Target, the SMC-Scp complex subunit ScpB from a candidate-phylum bacterium: MEVSIKDSTSRKRIIEAILFASPSPVSIERLKKISDMRKKEVETCLEKLSKEYEERAFTIIKVNNKFQLVTKPEYEKFVERVRGKRVIKLSPQALETLAIILKEGPITRAKIEELRGVDSSHTLSVLLEWRLIRVKGKDRMAYLYEVTPYFYEYFKIEKS

Starting design, a 68-residue minibinder: NKILIIVKVIVVSYLSQKGVDEKEIEKIQEELKKSPPSDLTDKVDTILRKYGIDISKEEIKNFIKIAQ

The site on ScpB combines a helical face (P92, L95, E96, A99, L102, K103), the aromatics F151, Y154 and F155, and loops around K85 to L90 and K156 to I157. The binder meets it mainly with helices 1 and 4. Below, residues numbered 85 and up are the target's, and all others are the binder's. Every structure and effect described here is computed, not measured.

The first design makes V12I in helix 1, where valine rests against target F155. Predicted binding is unchanged, so the starting design remains the current lead. Isoleucine meets the same ring, and its extra carbon apparently fits without adding anything.

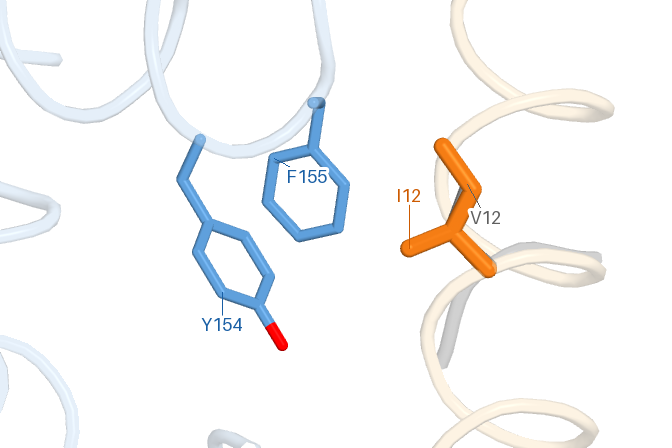
V12I near target Y154 and F155, with the old side chain gray, the new one orange and target residues blue. Only one of the repeated predictions is pictured each time, with dashes for its possible hydrogen bonds; only those that persist from model to model count as bonds in the text.

Next is Q17D. This helix 1 glutamine lies against target K89 and hydrogen bonds to the backbone of L90. Computed binding goes down. Aspartate only grazes V87 and K89, and binder K8 loses its hydrogen bond to the K156 backbone. The shorter side chain probably cannot reach the loop properly.

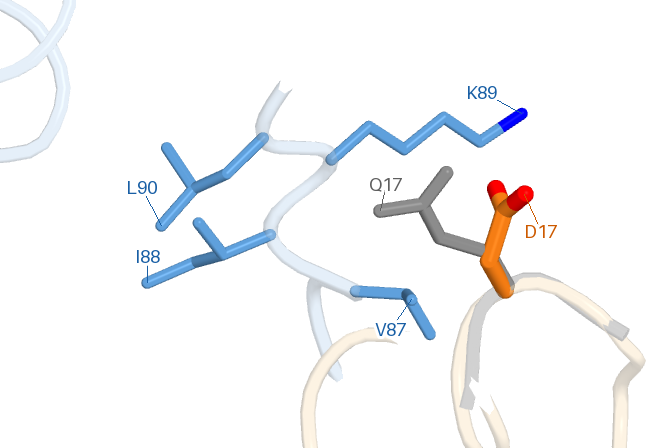
Q17D beside target V87, I88, K89 and L90.

Q17K changes the same glutamine, together with E59H in helix 4, where glutamate brushes target P92. Predicted binding is weaker. The lysine skims V87, K89 and L90, while the histidine has no stable partner. A positive charge beside K89 is a plausible cause, though the edits are not separated.

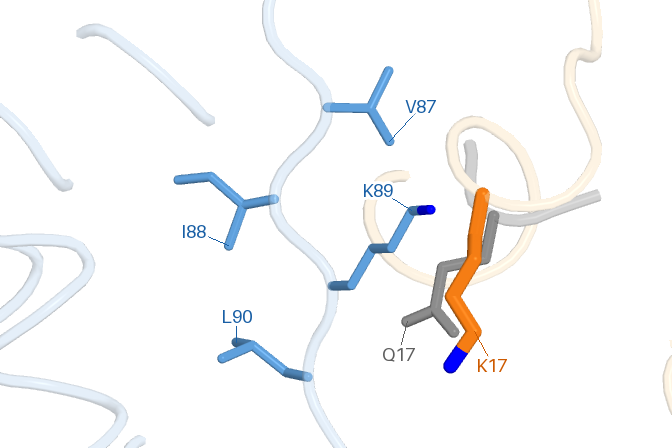
Q17K beside target V87, I88, K89 and L90.

N1S and I5V alter a terminal asparagine with no lasting target contact and a helix 1 isoleucine that touches L102 and I157. The pair is predicted to be tolerated, but is not carried forward. Serine stays off the target, and valine reaches both of isoleucine's partners despite being smaller.

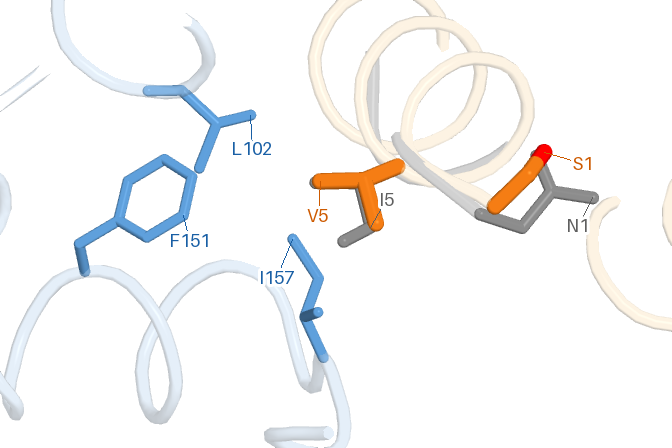
I5V and N1S, with target L102, F151 and I157.

Y14F and S16R come together in helix 1, where tyrosine contacts target L95 and serine contacts V87. Predicted binding is stronger, and this becomes the current lead. F14 covers P92 as well as L95, and R16 hydrogen bonds to the Y154 backbone. The arginine also sits near the like charges of K85 and K156, and binder E22 loses its salt bridge to K85. The new contacts presumably outweigh those costs, but this design alone cannot divide the credit.

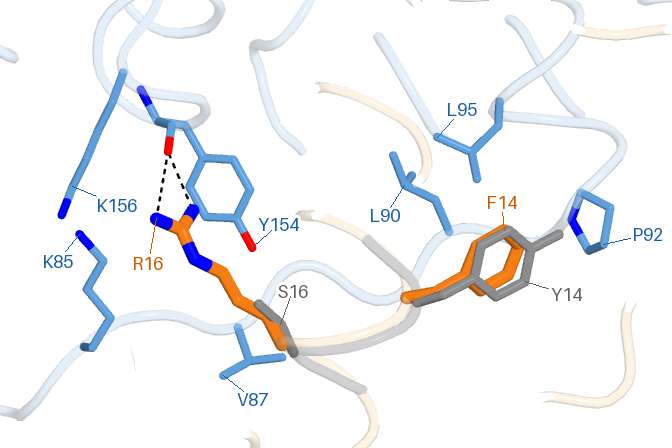
S16R and Y14F among target K85, V87, L90, P92, L95, Y154 and K156.

A67V enlarges a helix 4 alanine that just reaches target K103. Computed binding holds steady, and the current lead stays. Valine settles against A99, while contacts elsewhere shift both ways: binder Q29 gains a hydrogen bond to the F155 backbone, and K8 loses its bond to K156. The changes may simply cancel.

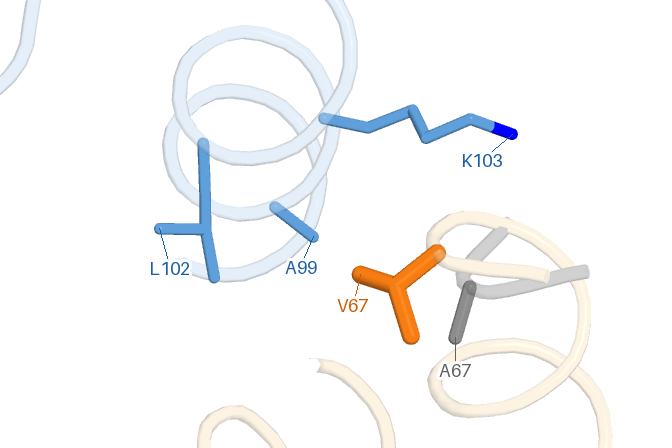
A67V near target A99, L102 and K103.

V12I returns with F14Y, changing the valine on target F155 and the phenylalanine on P92 and L95. This is predicted to be tolerated, with no gain to keep. I12 still meets F155, while Y14 retains only L95. Since V12I was neutral alone and restoring tyrosine shows no clear cost, S16R is the likelier source of the earlier gain.

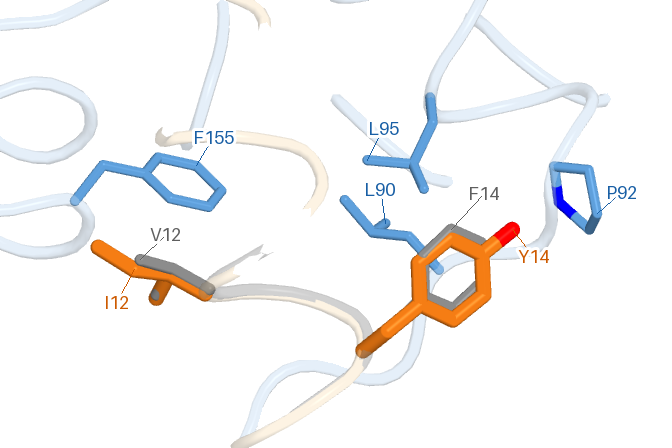
F14Y and V12I with target L90, P92, L95 and F155.

V9A and F14A trim two helix 1 side chains, one lying against target F151 and F155, the other against P92 and L95. The combination is predicted to be damaging. A9 still touches both rings, but A14 loses steady contact, and the K8 hydrogen bond disappears. Burying less nonpolar surface is the likely cause, and either edit could be responsible.

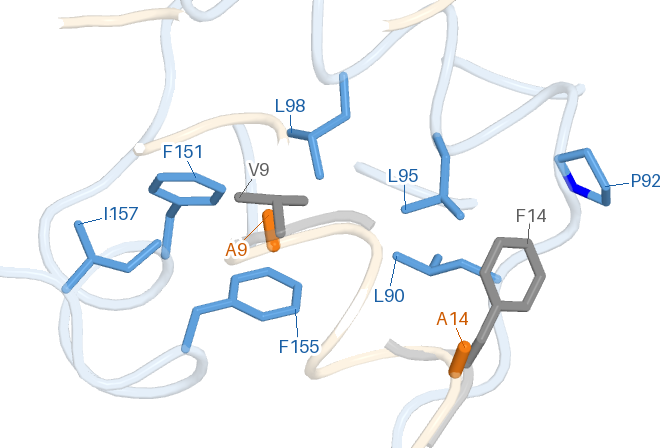
V9A and F14A with target L90, P92, L95, L98, F151, F155 and I157.

K2M sits at the start of helix 1, where the current lead's lysine makes only glancing contact with target L102 and K103. Computed binding goes up, making this the current lead. Methionine nestles against both, although binder Q68 loses its backbone hydrogen bond to K103. A flexible, uncharged chain probably suits the leucine and the hydrocarbon stem of K103, and it avoids putting two lysines side by side.

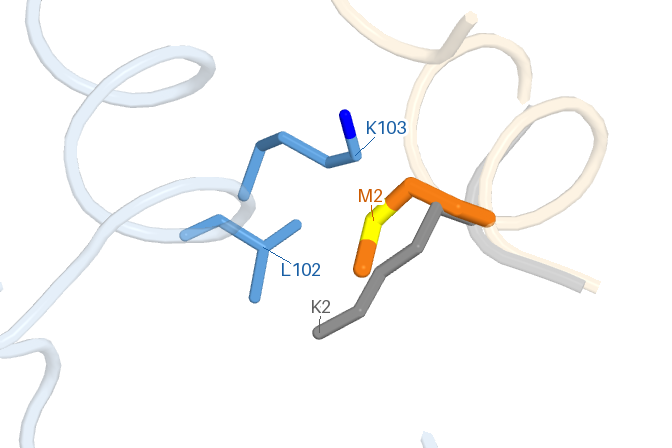
K2M against target L102 and K103.

I5D and S13T replace the isoleucine on target I157 and a helix 1 serine on L95. Predicted binding stays about level, and neither is kept. Both new residues retain those partners. Binder K8 gains a hydrogen bond to the F155 backbone, while E22 loses its salt bridge to K156. That even aspartate is accepted suggests position 5 is partly exposed to solvent.

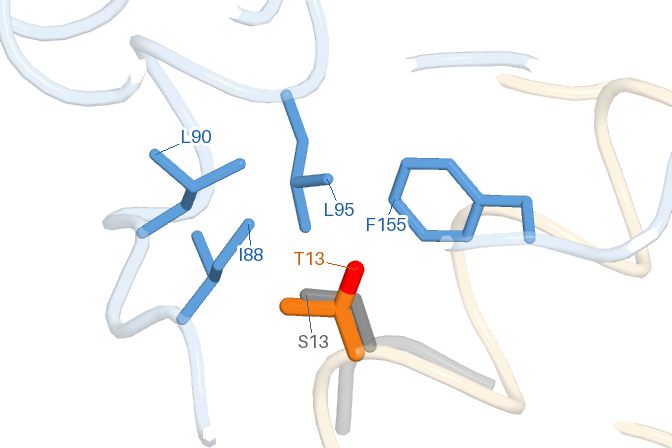
S13T near target I88, L90, L95 and F155.

I6V shortens a helix 1 isoleucine resting on target A99. The edit is predicted to be neutral, leaving the current lead in place. Valine still reaches A99, so the missing carbon seems to matter little.

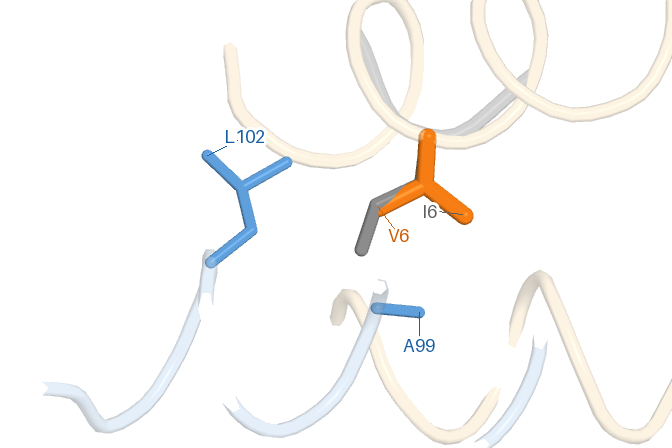
I6V near target A99 and L102.

Q17E revisits the glutamine that touches target K89 and bonds to the L90 backbone. Computed binding hardly moves, and glutamine stays. Glutamate keeps the K89 contact without the hydrogen bond. Negative charge or loss of that bond alone is therefore unlikely to explain Q17D. The two accepted residues share their length and their fit against K89, which aspartate and lysine both lose, though attraction to K89 may also compensate for glutamate's missing bond.

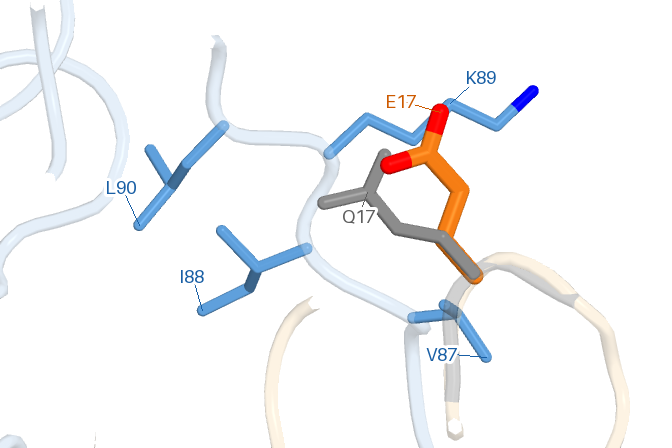
Q17E beside target V87, I88, K89 and L90.

N62K changes a helix 4 asparagine that has no consistent target contact. Predicted binding is much the same, so it is set aside. Lysine only brushes E96, and the opposite charges apparently do not form a stable pair.

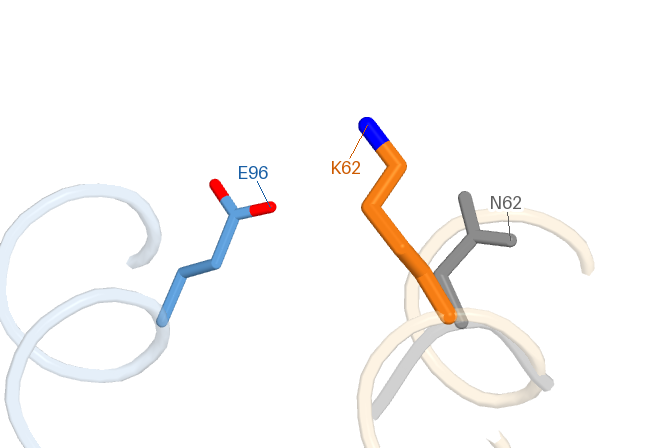
N62K near target E96.

S13T now appears alone, replacing the serine against target L95. It is predicted to be tolerated and is not adopted. Threonine keeps L95, while binder K8 again gains the F155 backbone bond and F14 slips off P92, possibly an even trade. The result also suggests that S13T was not masking a penalty from I5D.

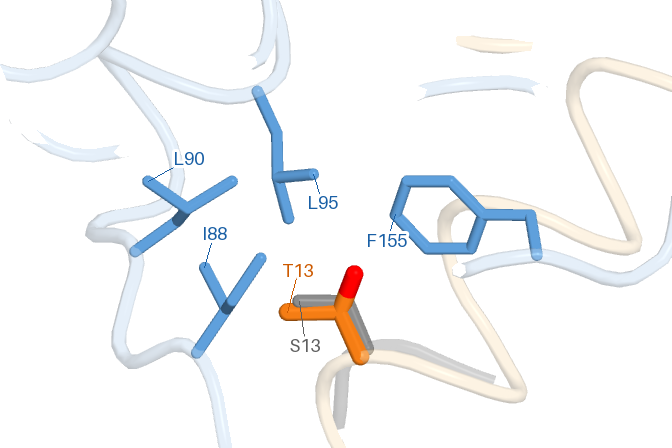
S13T near target I88, L90, L95 and F155.

M2I and K8Y replace the methionine on target L102 and K103 and the helix 1 lysine bonded to the K156 backbone. Predicted binding is weaker. I2 keeps only K103, and Y8 leans on I157 without the hydrogen bond. Binder F14 and I55 also lose P92. Several losses could contribute, so neither edit can be singled out.

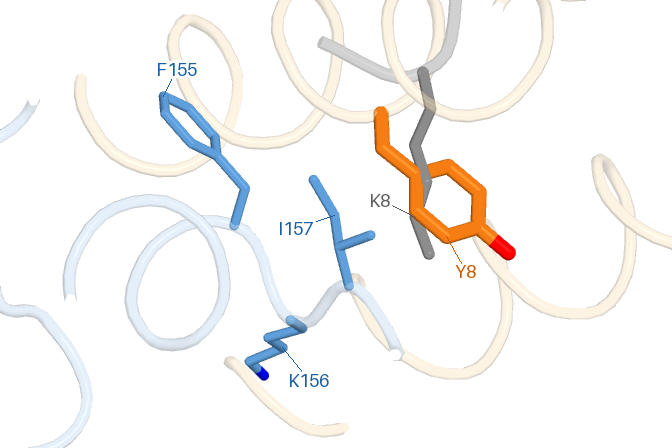
K8Y near target F155, K156 and I157.

V9S changes the valine set against target F151 and F155. Computed binding goes down sharply. Serine still touches both rings, while binder K8 loses its hydrogen bond and I55 leaves P92. The likely problem is a small, polar side chain in a nonpolar pocket: it fills less space, and its hydroxyl is costly to pull out of water. The earlier drop with V9A and F14A is consistent with a need for bulk here.

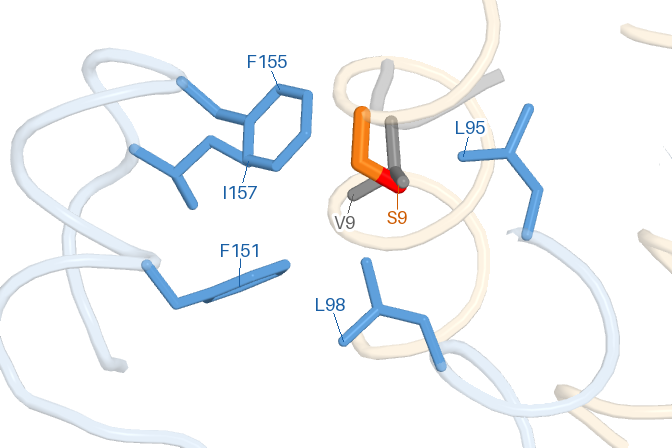
V9S among target L95, L98, F151, F155 and I157.

I6L and E59A change the isoleucine on target A99 and the glutamate at the edge of P92. The pair is predicted to be tolerated, and the current lead stands. Leucine keeps A99, alanine has no lasting contact, and binder F63 trades P92 for A99. E59 looks dispensable, which points toward Q17K as the trouble in the design it shared with E59H.

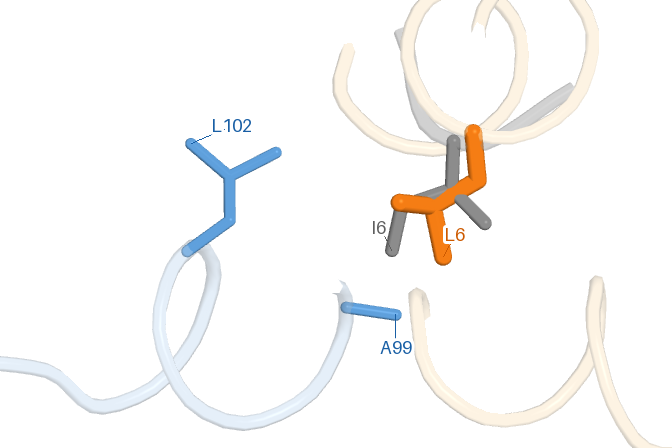
I6L near target A99 and L102.

The best design overall carries K2M, Y14F and S16R. Its predicted binding is much stronger than that of the starting design, and its interface is modelled with confidence.

Final sequence: NMILIIVKVIVVSFLRQKGVDEKEIEKIQEELKKSPPSDLTDKVDTILRKYGIDISKEEIKNFIKIAQ

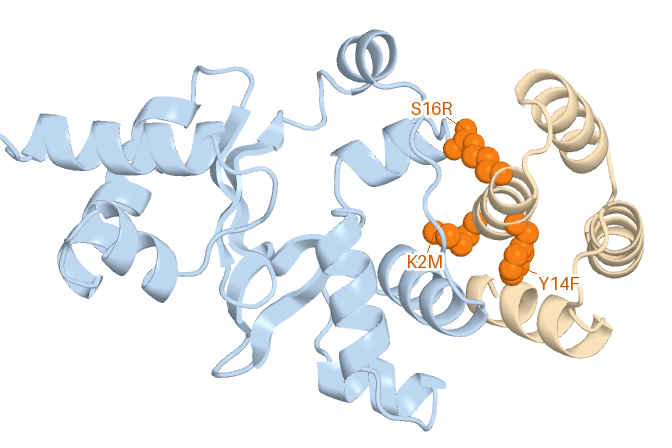
The final complex, with the target pale blue, the binder pale orange and side chains that differ from the start as orange spheres.

For this target, the predictions favor a nonpolar core along binder helix 1. The clearest need is a hydrophobic residue such as valine at position 9, against target F151 and F155. Methionine suits position 2 beside L102 and K103, and either phenylalanine or tyrosine serves at position 14 over L95. Binder F63 and I66 cover the helical face from P92 to I100, though neither was varied.

Around that core, the predictions favor polar side chains long enough to reach the target: glutamine or glutamate at 17 against K89, and probably arginine at 16 for the Y154 backbone. K8 is worth retaining, although it was never changed alone. Positions 5, 6, 12 and 13 accept the substitutions tried, and edits at 1, 62 and 67 offer no computed gain. Avoid serine at 9, aspartate and probably lysine at 17, trimming 9 and 14 to alanine together, and combining M2I with K8Y.